The target is BolA-like protein 3 from Sauria.

Target sequence: GPGRDPEAAAGLVLRCGPWRSFTSRTDGEARVTRVLREKFPRASAIRVVDISGGCGAMYEVHVESEEFREKRMVQQHQMVNQALREEIKNMHGLRIFTSTPKP

Starting nanobody sequence, numbered sequentially rather than by an antibody scheme: QVQLQESGGGLVQPGSSLRLSCAASGFTFSNYNMHWVRQAPGKGPEWVSSIYAEGDEINYATSVKGRFSISRDNPSKTLYLQMNSLRPEDSAVYYCAAAPSGVYVVGPGGYDYRGQGTQVTVSS

Co-folded model of the target and the binder:
């Protein structure tokens, strides 16, 4: 949709060498989480997962917020896409999930 | 085994129209949002258009809006792209791609499945 042009430059995929052995949250995951918390301060859940093996090239993000209630799914996704507009420039791919809290 | 098979590409003159098709098998087509992505020689992939699983939400890249029309037929498991008023800059290999409904994809690396592509060439 609008604003979903593939403007992302190649990420830092090539820095994922054989010495990446620890399982802690990556700096990229923390950074994206921080941006989402700032943009969705009332979100009930935010999860960010590097799905490129820790290289910061590809992420899945899940945002659960009451703010999404009564919005079409594409509107919810666009809200997240816009929130991460700058971070997307450094990604090869991003998968966005949105949900509303259960009653 | 999942298959996405694009067809309908060809060599045409500027201003012409083409209709691309993408036949899907090996997955529950009606549970997937479908997308067209194109790649010109020497360039990275460019998202073109998306249609949600129910056919109810449609989006286009600014460069094609008003000229291209995406559609799907869930019973026949087929995705379509009607391309009108074609320009030389539309020349590319066109791929159909799929991601589950409920997932919004940004960038070329986020799709579950992608076909082999069909070549569209627009030149005089």
């Amino acid at each position: 949709g609008p604003g979903r042009d593939p403007e992302a430059a190649a990420g830092l995929v090539l820095r994922c060498g054989p010495w990446r052995s620890f399982t802690s949250r990556t700096d990229g995951e923390a950074r994206v989480t921080r941006v989402l918390r700032e943009k969705f301060p009332r979100a009930s859940a935010i999860r960010v997962v590097d799905i490129s093996g820790g290289c910061g090239a590809m992420y899945e993000v899940h945002v659960e917020s009451e703010e999404f209630r009564e919005k079409r799914m594409v509107q919810q996704h666009q809200m997240v896409n816009q929130a991460l507009r700058e971070e997307i420039k450094n990604m090869h791919g991003l998968r966005i999930f949105t949900s509303t809290p259960k009653p | 085994q999942v298959q996405l098979q694009e067809s309908g590409g060809g060599l045409v003159q500027p201003g012409s129209s083409l209709r691309l098709s993408c036949a899907a098998s090996g997955f529950t087509f009606s549970n997937y949002n479908m997308h067209w992505v194109r790649q010109a020689p020497g360039k990275g992939p460019e998202w073109v258009s998306s249609i949600y699983a129910e056919g109810d939400e449609i989006n286009y890249a600014t460069s094609v809006k008003g000229r291209f029309s995406i559609s799907r037929d869930n019973p026949s498991k087929t995705l379509y792209l009607q391309m009108n008023s074609l320009r030389p800059e539309d020349s590319a290999v066109y791929y159909c791609a799929a991601a589950p409904s409920g997932v919004y994809v940004v960038g070329p690396g986020g799709y579950d499945y992608r076909g082999q592509g069909t070549q569209v060439t627009v030149s005089s």

All structures and binding effects described here are predicted by computation, and none has been measured in a laboratory.

The first design makes the swap Y52V in the binder's CDR2, where tyrosine lies against target M73, V74 and H77 and hydrogen-bonds to H77. Computed binding goes down relative to the start. No reliable pose emerges, which suggests that the starting interface depends on these tyrosine contacts.

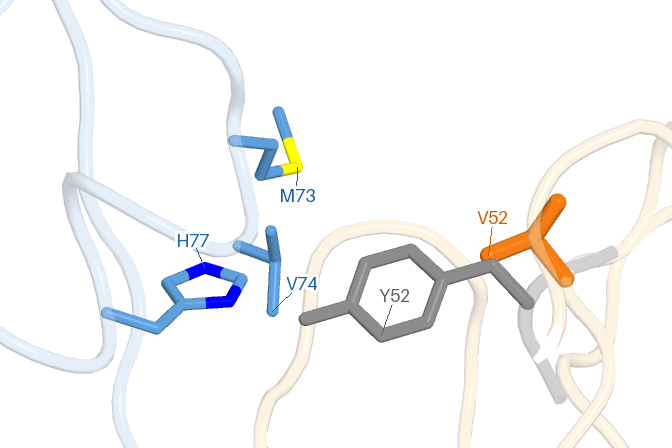
Y52V with target M73, V74 and H77, showing the old side chain in gray, the new one in orange and target residues in blue. Only one of the repeated predictions is pictured each time, with dashes for its possible hydrogen bonds; the discussion ignores those that don't recur across predictions.

Y52I replaces the same tyrosine, and its hydrogen bond to target H77, with isoleucine. This design comes out behind in the prediction and cannot be placed with confidence. One more carbon than valine apparently does not make up for the ring.

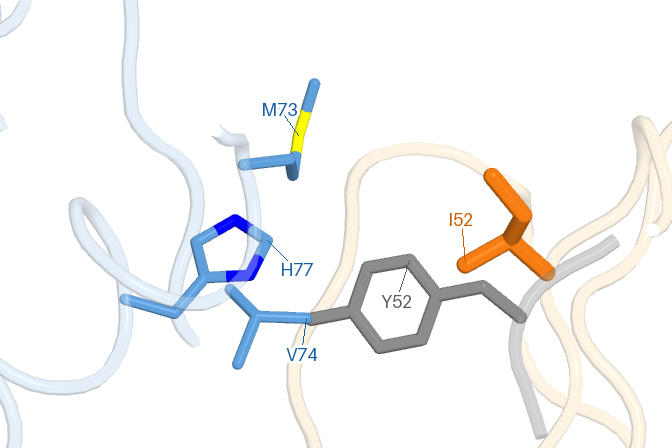
Y52I beside target M73, V74 and H77.

In CDR3, V105K puts lysine in place of a valine that only grazes target L94. The calculation disfavors it. Without a dependable pose, there are no contacts to explain why.

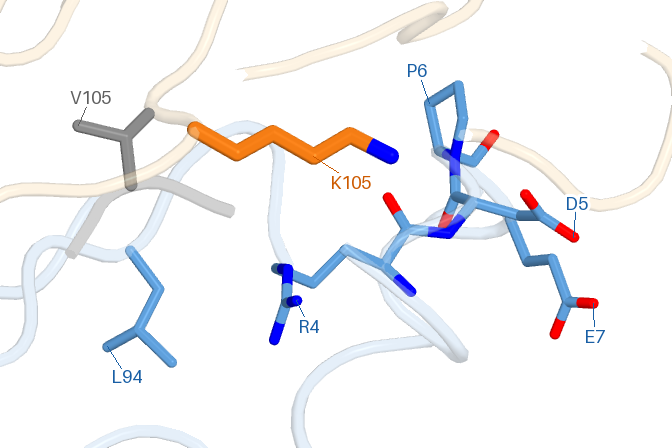
V105K laid onto the earlier design's pose, with target R4, D5, P6, E7 and L94.

Y52T offers a small, hydroxyl-bearing side chain where tyrosine meets target M73, V74 and H77. Computed binding goes down, and the binder's placement is uncertain. Threonine may be too short to reproduce the bond to H77.

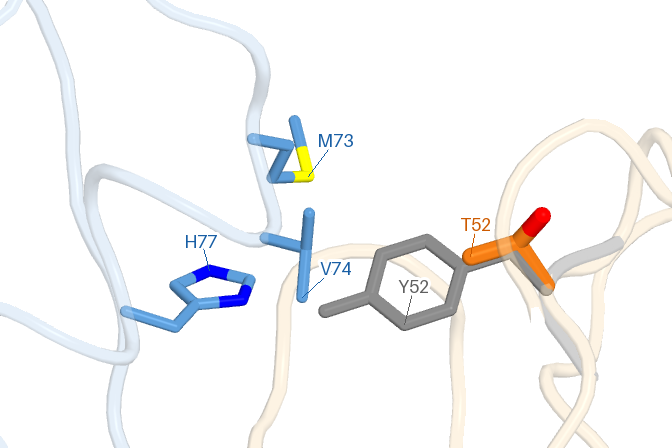
Y52T laid onto the earlier design's pose, with target M73, V74 and H77.

F29S changes a CDR1 phenylalanine that has no consistent contact with the target. It falls behind in the prediction, with no trustworthy pose. Phenylalanine here commonly tucks into the nanobody's own core, so serine may loosen the loops.

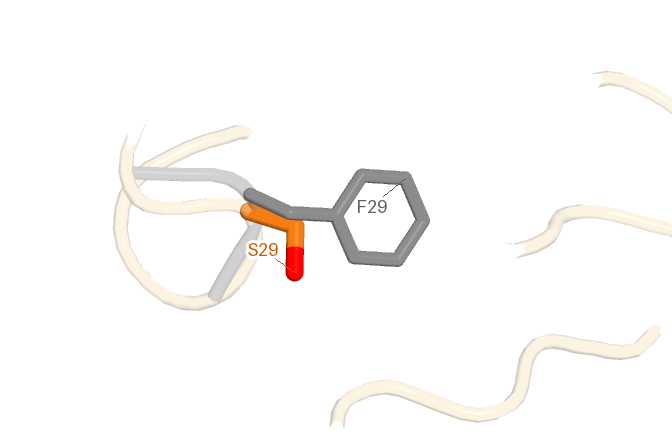
F29S laid onto the earlier design's pose, with no target residue near enough to draw.

Y104D alters a CDR3 tyrosine that rests on target H77, N81 and I96 and shares a backbone hydrogen bond with I96. Computed binding goes down sharply, and no convincing complex forms. A short, charged aspartate is probably a poor substitute for the ring's broad surface.

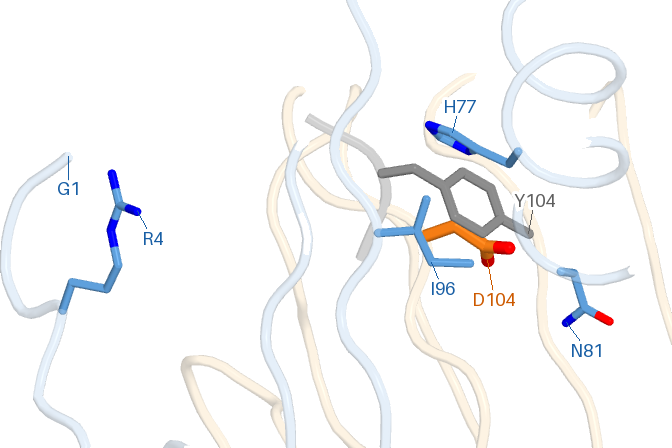
Y104D with target G1, R4, H77, N81 and I96.

Still on the starting sequence, G102N adds a side chain to a CDR3 glycine that lightly brushes target M73, H77, I96 and F97. It comes out ahead in the prediction and becomes the working design. Asparagine makes the same faint contacts, but the pose shifts: binder D56 gains a salt bridge to target R72, while binder Y52 leaves target M73. The benefit may come from this repositioning more than from the amide's own contacts.

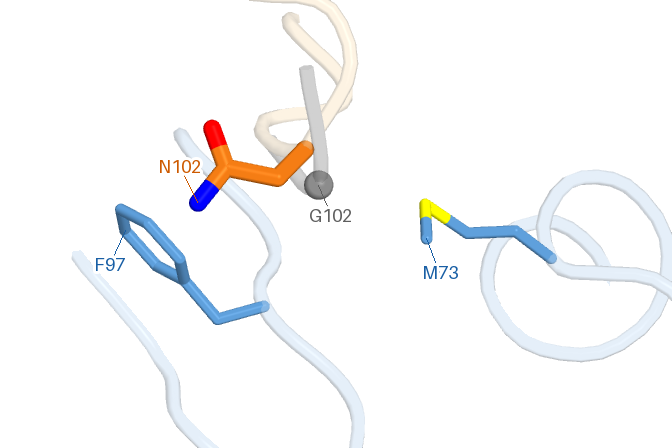
G102N near target M73 and F97.

E57Y changes a CDR2 glutamate that, in the working design, touches target V74 and hydrogen-bonds to target Q78. Computed binding goes up by a large margin, and the swap is carried forward with G102N. Tyrosine keeps both interactions and also lies against Q78. Its ring probably covers this helical surface better while still supplying a polar partner for the glutamine.

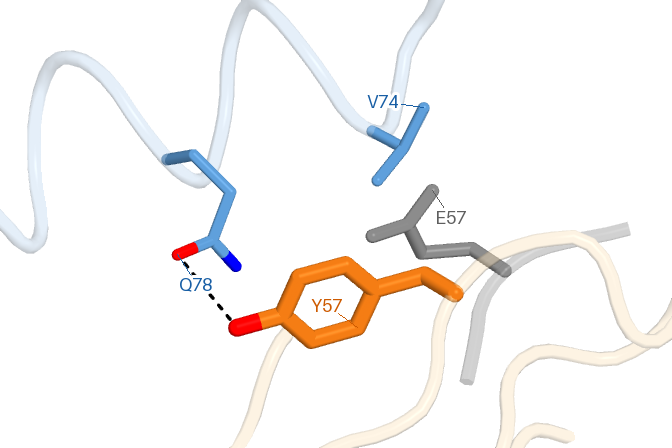
E57Y with target V74 and Q78.

V103M lengthens a CDR3 side chain that sits against R95 and F97 on a target strand. The design is disfavored by the calculation. Methionine retains only R95, binder Y52 and Y57 lose their hydrogen bonds to target H77 and Q78, and binder Y104 parts from target N81. Compact valine seems to seat the surrounding interface better.

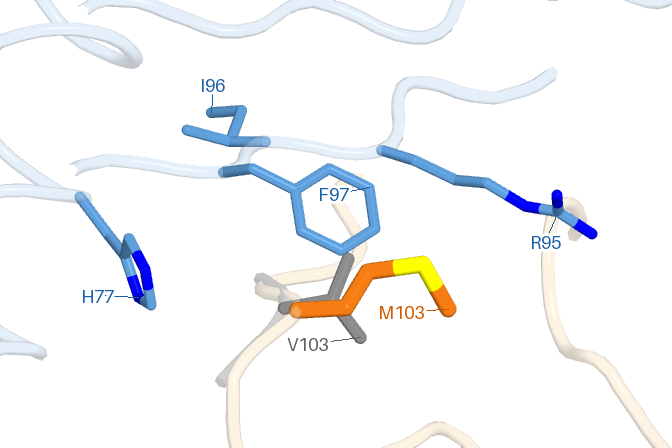
V103M with target H77, R95, I96 and F97.

V105L enlarges a valine that is in marginal contact with target L94 and R95. The prediction puts it far behind the working design. Leucine settles against R95, but binder Y104 loses a hydrogen bond it now makes to target Q78. As lysine also fares worse here, valine may matter for its branching next to the backbone, which suits an extended chain.

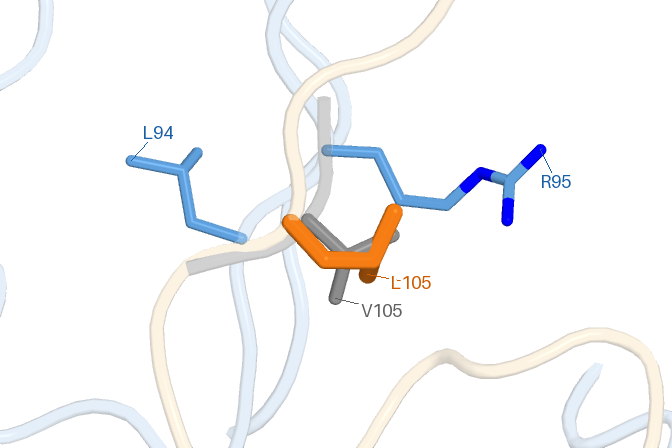
V105L with target L94 and R95, the old binder laid onto the new pose.

D112W exchanges the CDR3 aspartate that forms a salt bridge with target R95 for tryptophan. Computed binding goes down steeply. The indole rests on R95, and the binder adopts a different pose. Contact with the arginine apparently cannot replace pairing with its charge.

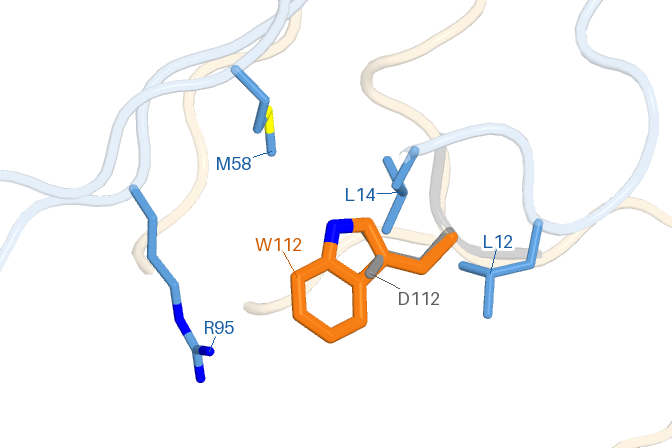
D112W with target L12, L14, M58 and R95, the old binder laid onto the new pose.

P108L replaces the CDR3 proline that leans on H92 in a target loop. The calculation strongly disfavors this swap. Leucine makes a backbone hydrogen bond with H92, while binder G109 loses its own. Proline's rigid ring may hold the turn in a shape that lets both binder residues engage the histidine.

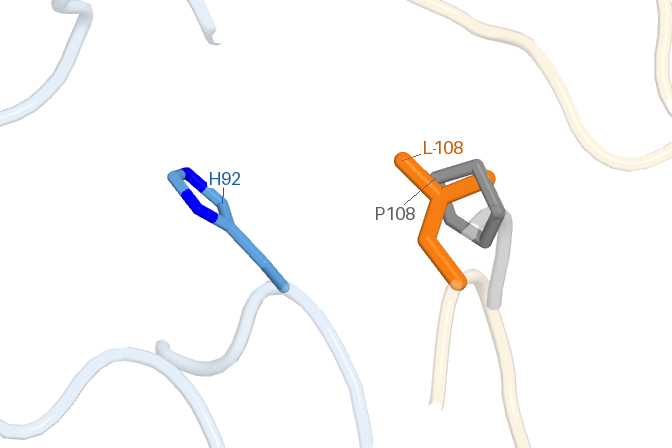
P108L with target H92, the old binder laid onto the new pose.

Y104V shrinks the tyrosine that now contacts target H77, Q78, N81 and I96, hydrogen-bonding to Q78 and, through its backbone, to I96. The design comes out far behind in the prediction. In a shifted pose, valine meets target I88 and L94 and pairs with the L94 backbone. Binder Y52 loses its bond to H77, and binder Y57 separates from Q78. The ring probably helps fix where CDR3 lies along the target strand.

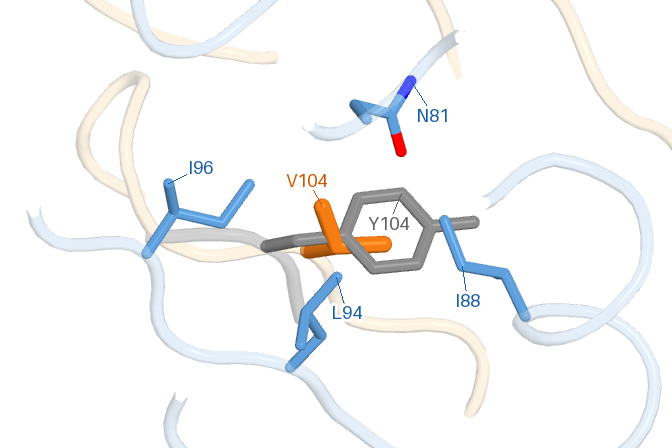
Y104V with target N81, I88, L94 and I96, the old binder laid onto the new pose.

G110W places tryptophan at a CDR3 glycine whose backbone hydrogen-bonds to target R95. Computed binding goes down greatly. The pose moves, tryptophan merely skims target R4, L12, V13 and I51, and both the R95 bond and the bond from binder G109 to target H92 disappear. The turn may need glycine's small size or flexibility.

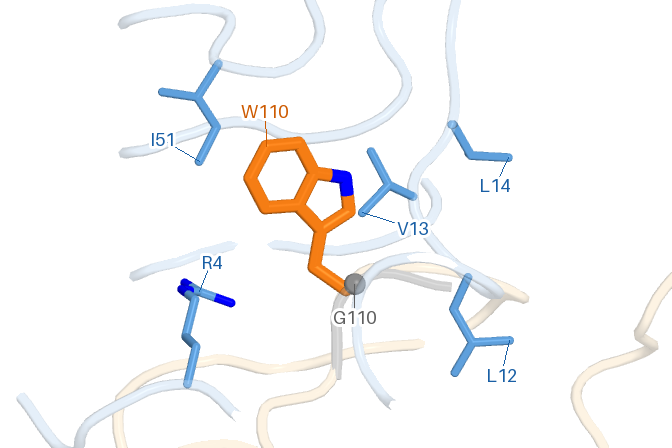
G110W with target R4, L12, V13, L14 and I51, the old binder laid onto the new pose.

P100G changes a proline early in CDR3 that makes no lasting contact with the target. It is heavily disfavored by the calculation, and no reliable pose is found. Contacts do not explain this, though glycine could leave the loop too mobile to hold its shape.

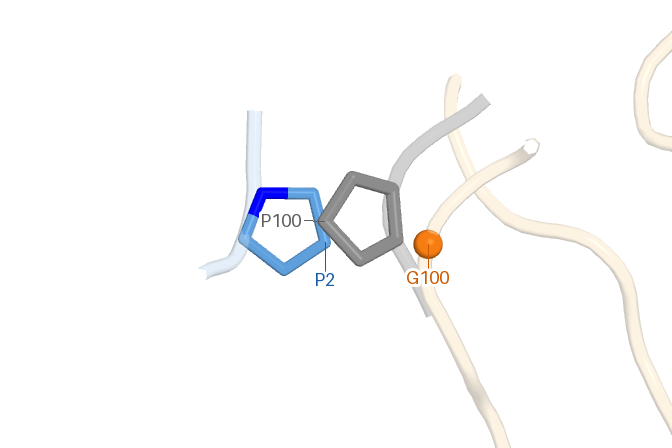
P100G with target P2.

G110Y tries tyrosine at the glycine whose backbone bonds to target R95. This design lands far behind in the prediction. The ring lies against target I51, M58 and R95, but the backbone bond is gone, as are binder G109's bond to target H92 and binder Y57's hold on target Q78. As with tryptophan, added bulk seems to disturb the turn, at a cost that new contacts do not repay.

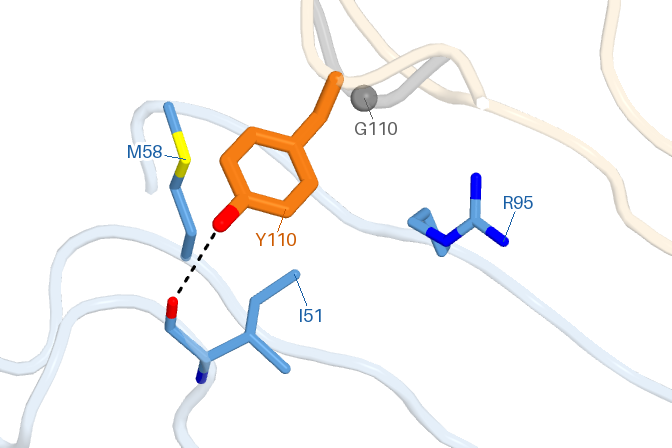
G110Y with target I51, M58 and R95, the old binder laid onto the new pose.

Y52V is next made in the working design, where the tyrosine touches target V74 and hydrogen-bonds to target H77. Computed binding goes up, and the swap joins G102N and E57Y. Valine keeps the V74 contact without the hydrogen bond, while binder Y104 loses its bond to target Q78 and its packing against target N81 and I96. These losses do not explain the gain. The same swap is disfavored in the starting sequence, so the shifted pose and binder Y57 may have made the ring at position 52 dispensable.

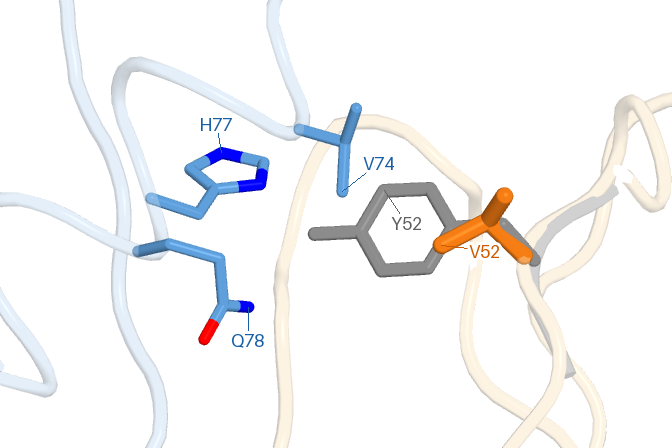
Y52V with target V74, H77 and Q78.

Y104T substitutes threonine for the tyrosine, which now rests on target H77 and Q78 and pairs with the target I96 backbone. The calculation disfavors it by a wide margin. Threonine touches and hydrogen-bonds to target N81, and the backbone pairing slides: binder N102, T104 and V106 now bond to target I96, L94 and H92, respectively. Binder V103 loses target F97, and binder G109 loses its bond to H92. The slip resembles that with valine at 104, again suggesting that the ring keeps the strands in register.

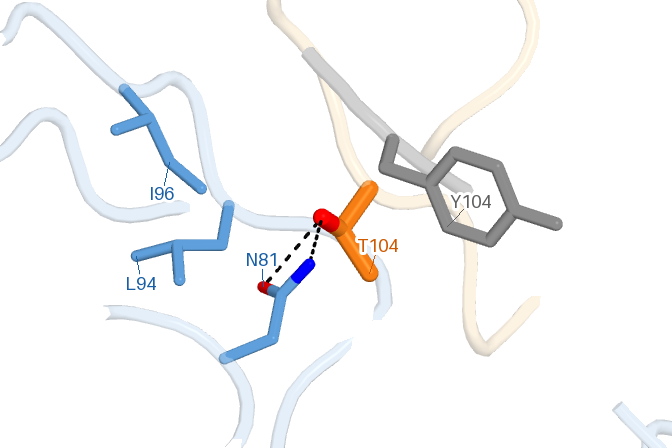
Y104T with target N81, L94 and I96, the old binder laid onto the new pose.

V103N puts a polar amide where valine contacts target R95 and F97. Computed binding goes down markedly. Asparagine scarcely reaches target L94 and R95, and binder Y57 loses its hydrogen bond to target Q78. Together with the methionine result, this suggests a site suited to a side chain that is both compact and nonpolar.

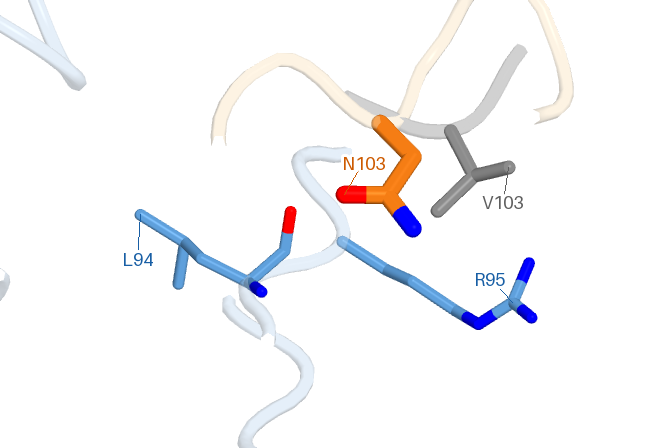
V103N with target L94 and R95, the old binder laid onto the new pose.

The best design overall carries Y52V, E57Y and G102N. It comes out far ahead of the start in the prediction, and its interface is modelled with confidence.

Final sequence: QVQLQESGGGLVQPGSSLRLSCAASGFTFSNYNMHWVRQAPGKGPEWVSSIVAEGDYINYATSVKGRFSISRDNPSKTLYLQMNSLRPEDSAVYYCAAAPSNVYVVGPGGYDYRGQGTQVTVSS

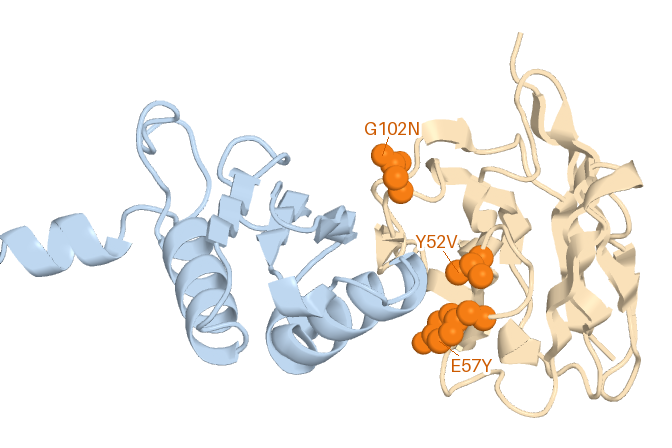
The whole final complex, with the target in pale blue, the binder in pale orange and the side chains that differ from the start as orange spheres.

Against this target, the predictions favor a CDR3 that runs alongside a target strand, with backbone bonds from binder Y104 to target I96 and from binder V106 to target L94. Tyrosine is preferred at 104, where it reaches target H77 and Q78. Compact valines suit 103, against target R95 and F97, and 105, while V106, which is never varied, covers target I88. Next, binder P108 and G109 engage target H92, helped by framework P45. Target R95 is held by the backbone of a glycine at 110 and the negative charge of an aspartate at 112. Asparagine is favored over glycine at 102, probably for its effect on the pose.

In CDR2, the calculation favors tyrosine at 57, covering target V74 and Q78 and hydrogen-bonding to the latter. The acidic binder residues E54 and D56 pair with target R72. Valine at 52 suits target V74, but comes out ahead only in the design that already has N102 and Y57, so a swap's value can depend on its surroundings.

The predictions argue against small side chains at binder position 104, longer or polar ones at 103 and 105, aromatic bulk at 110, and trading the charge at 112 for a ring. They also favor keeping P108, along with F29 and P100, which may shape the binder's loops despite having no steady contact with the target.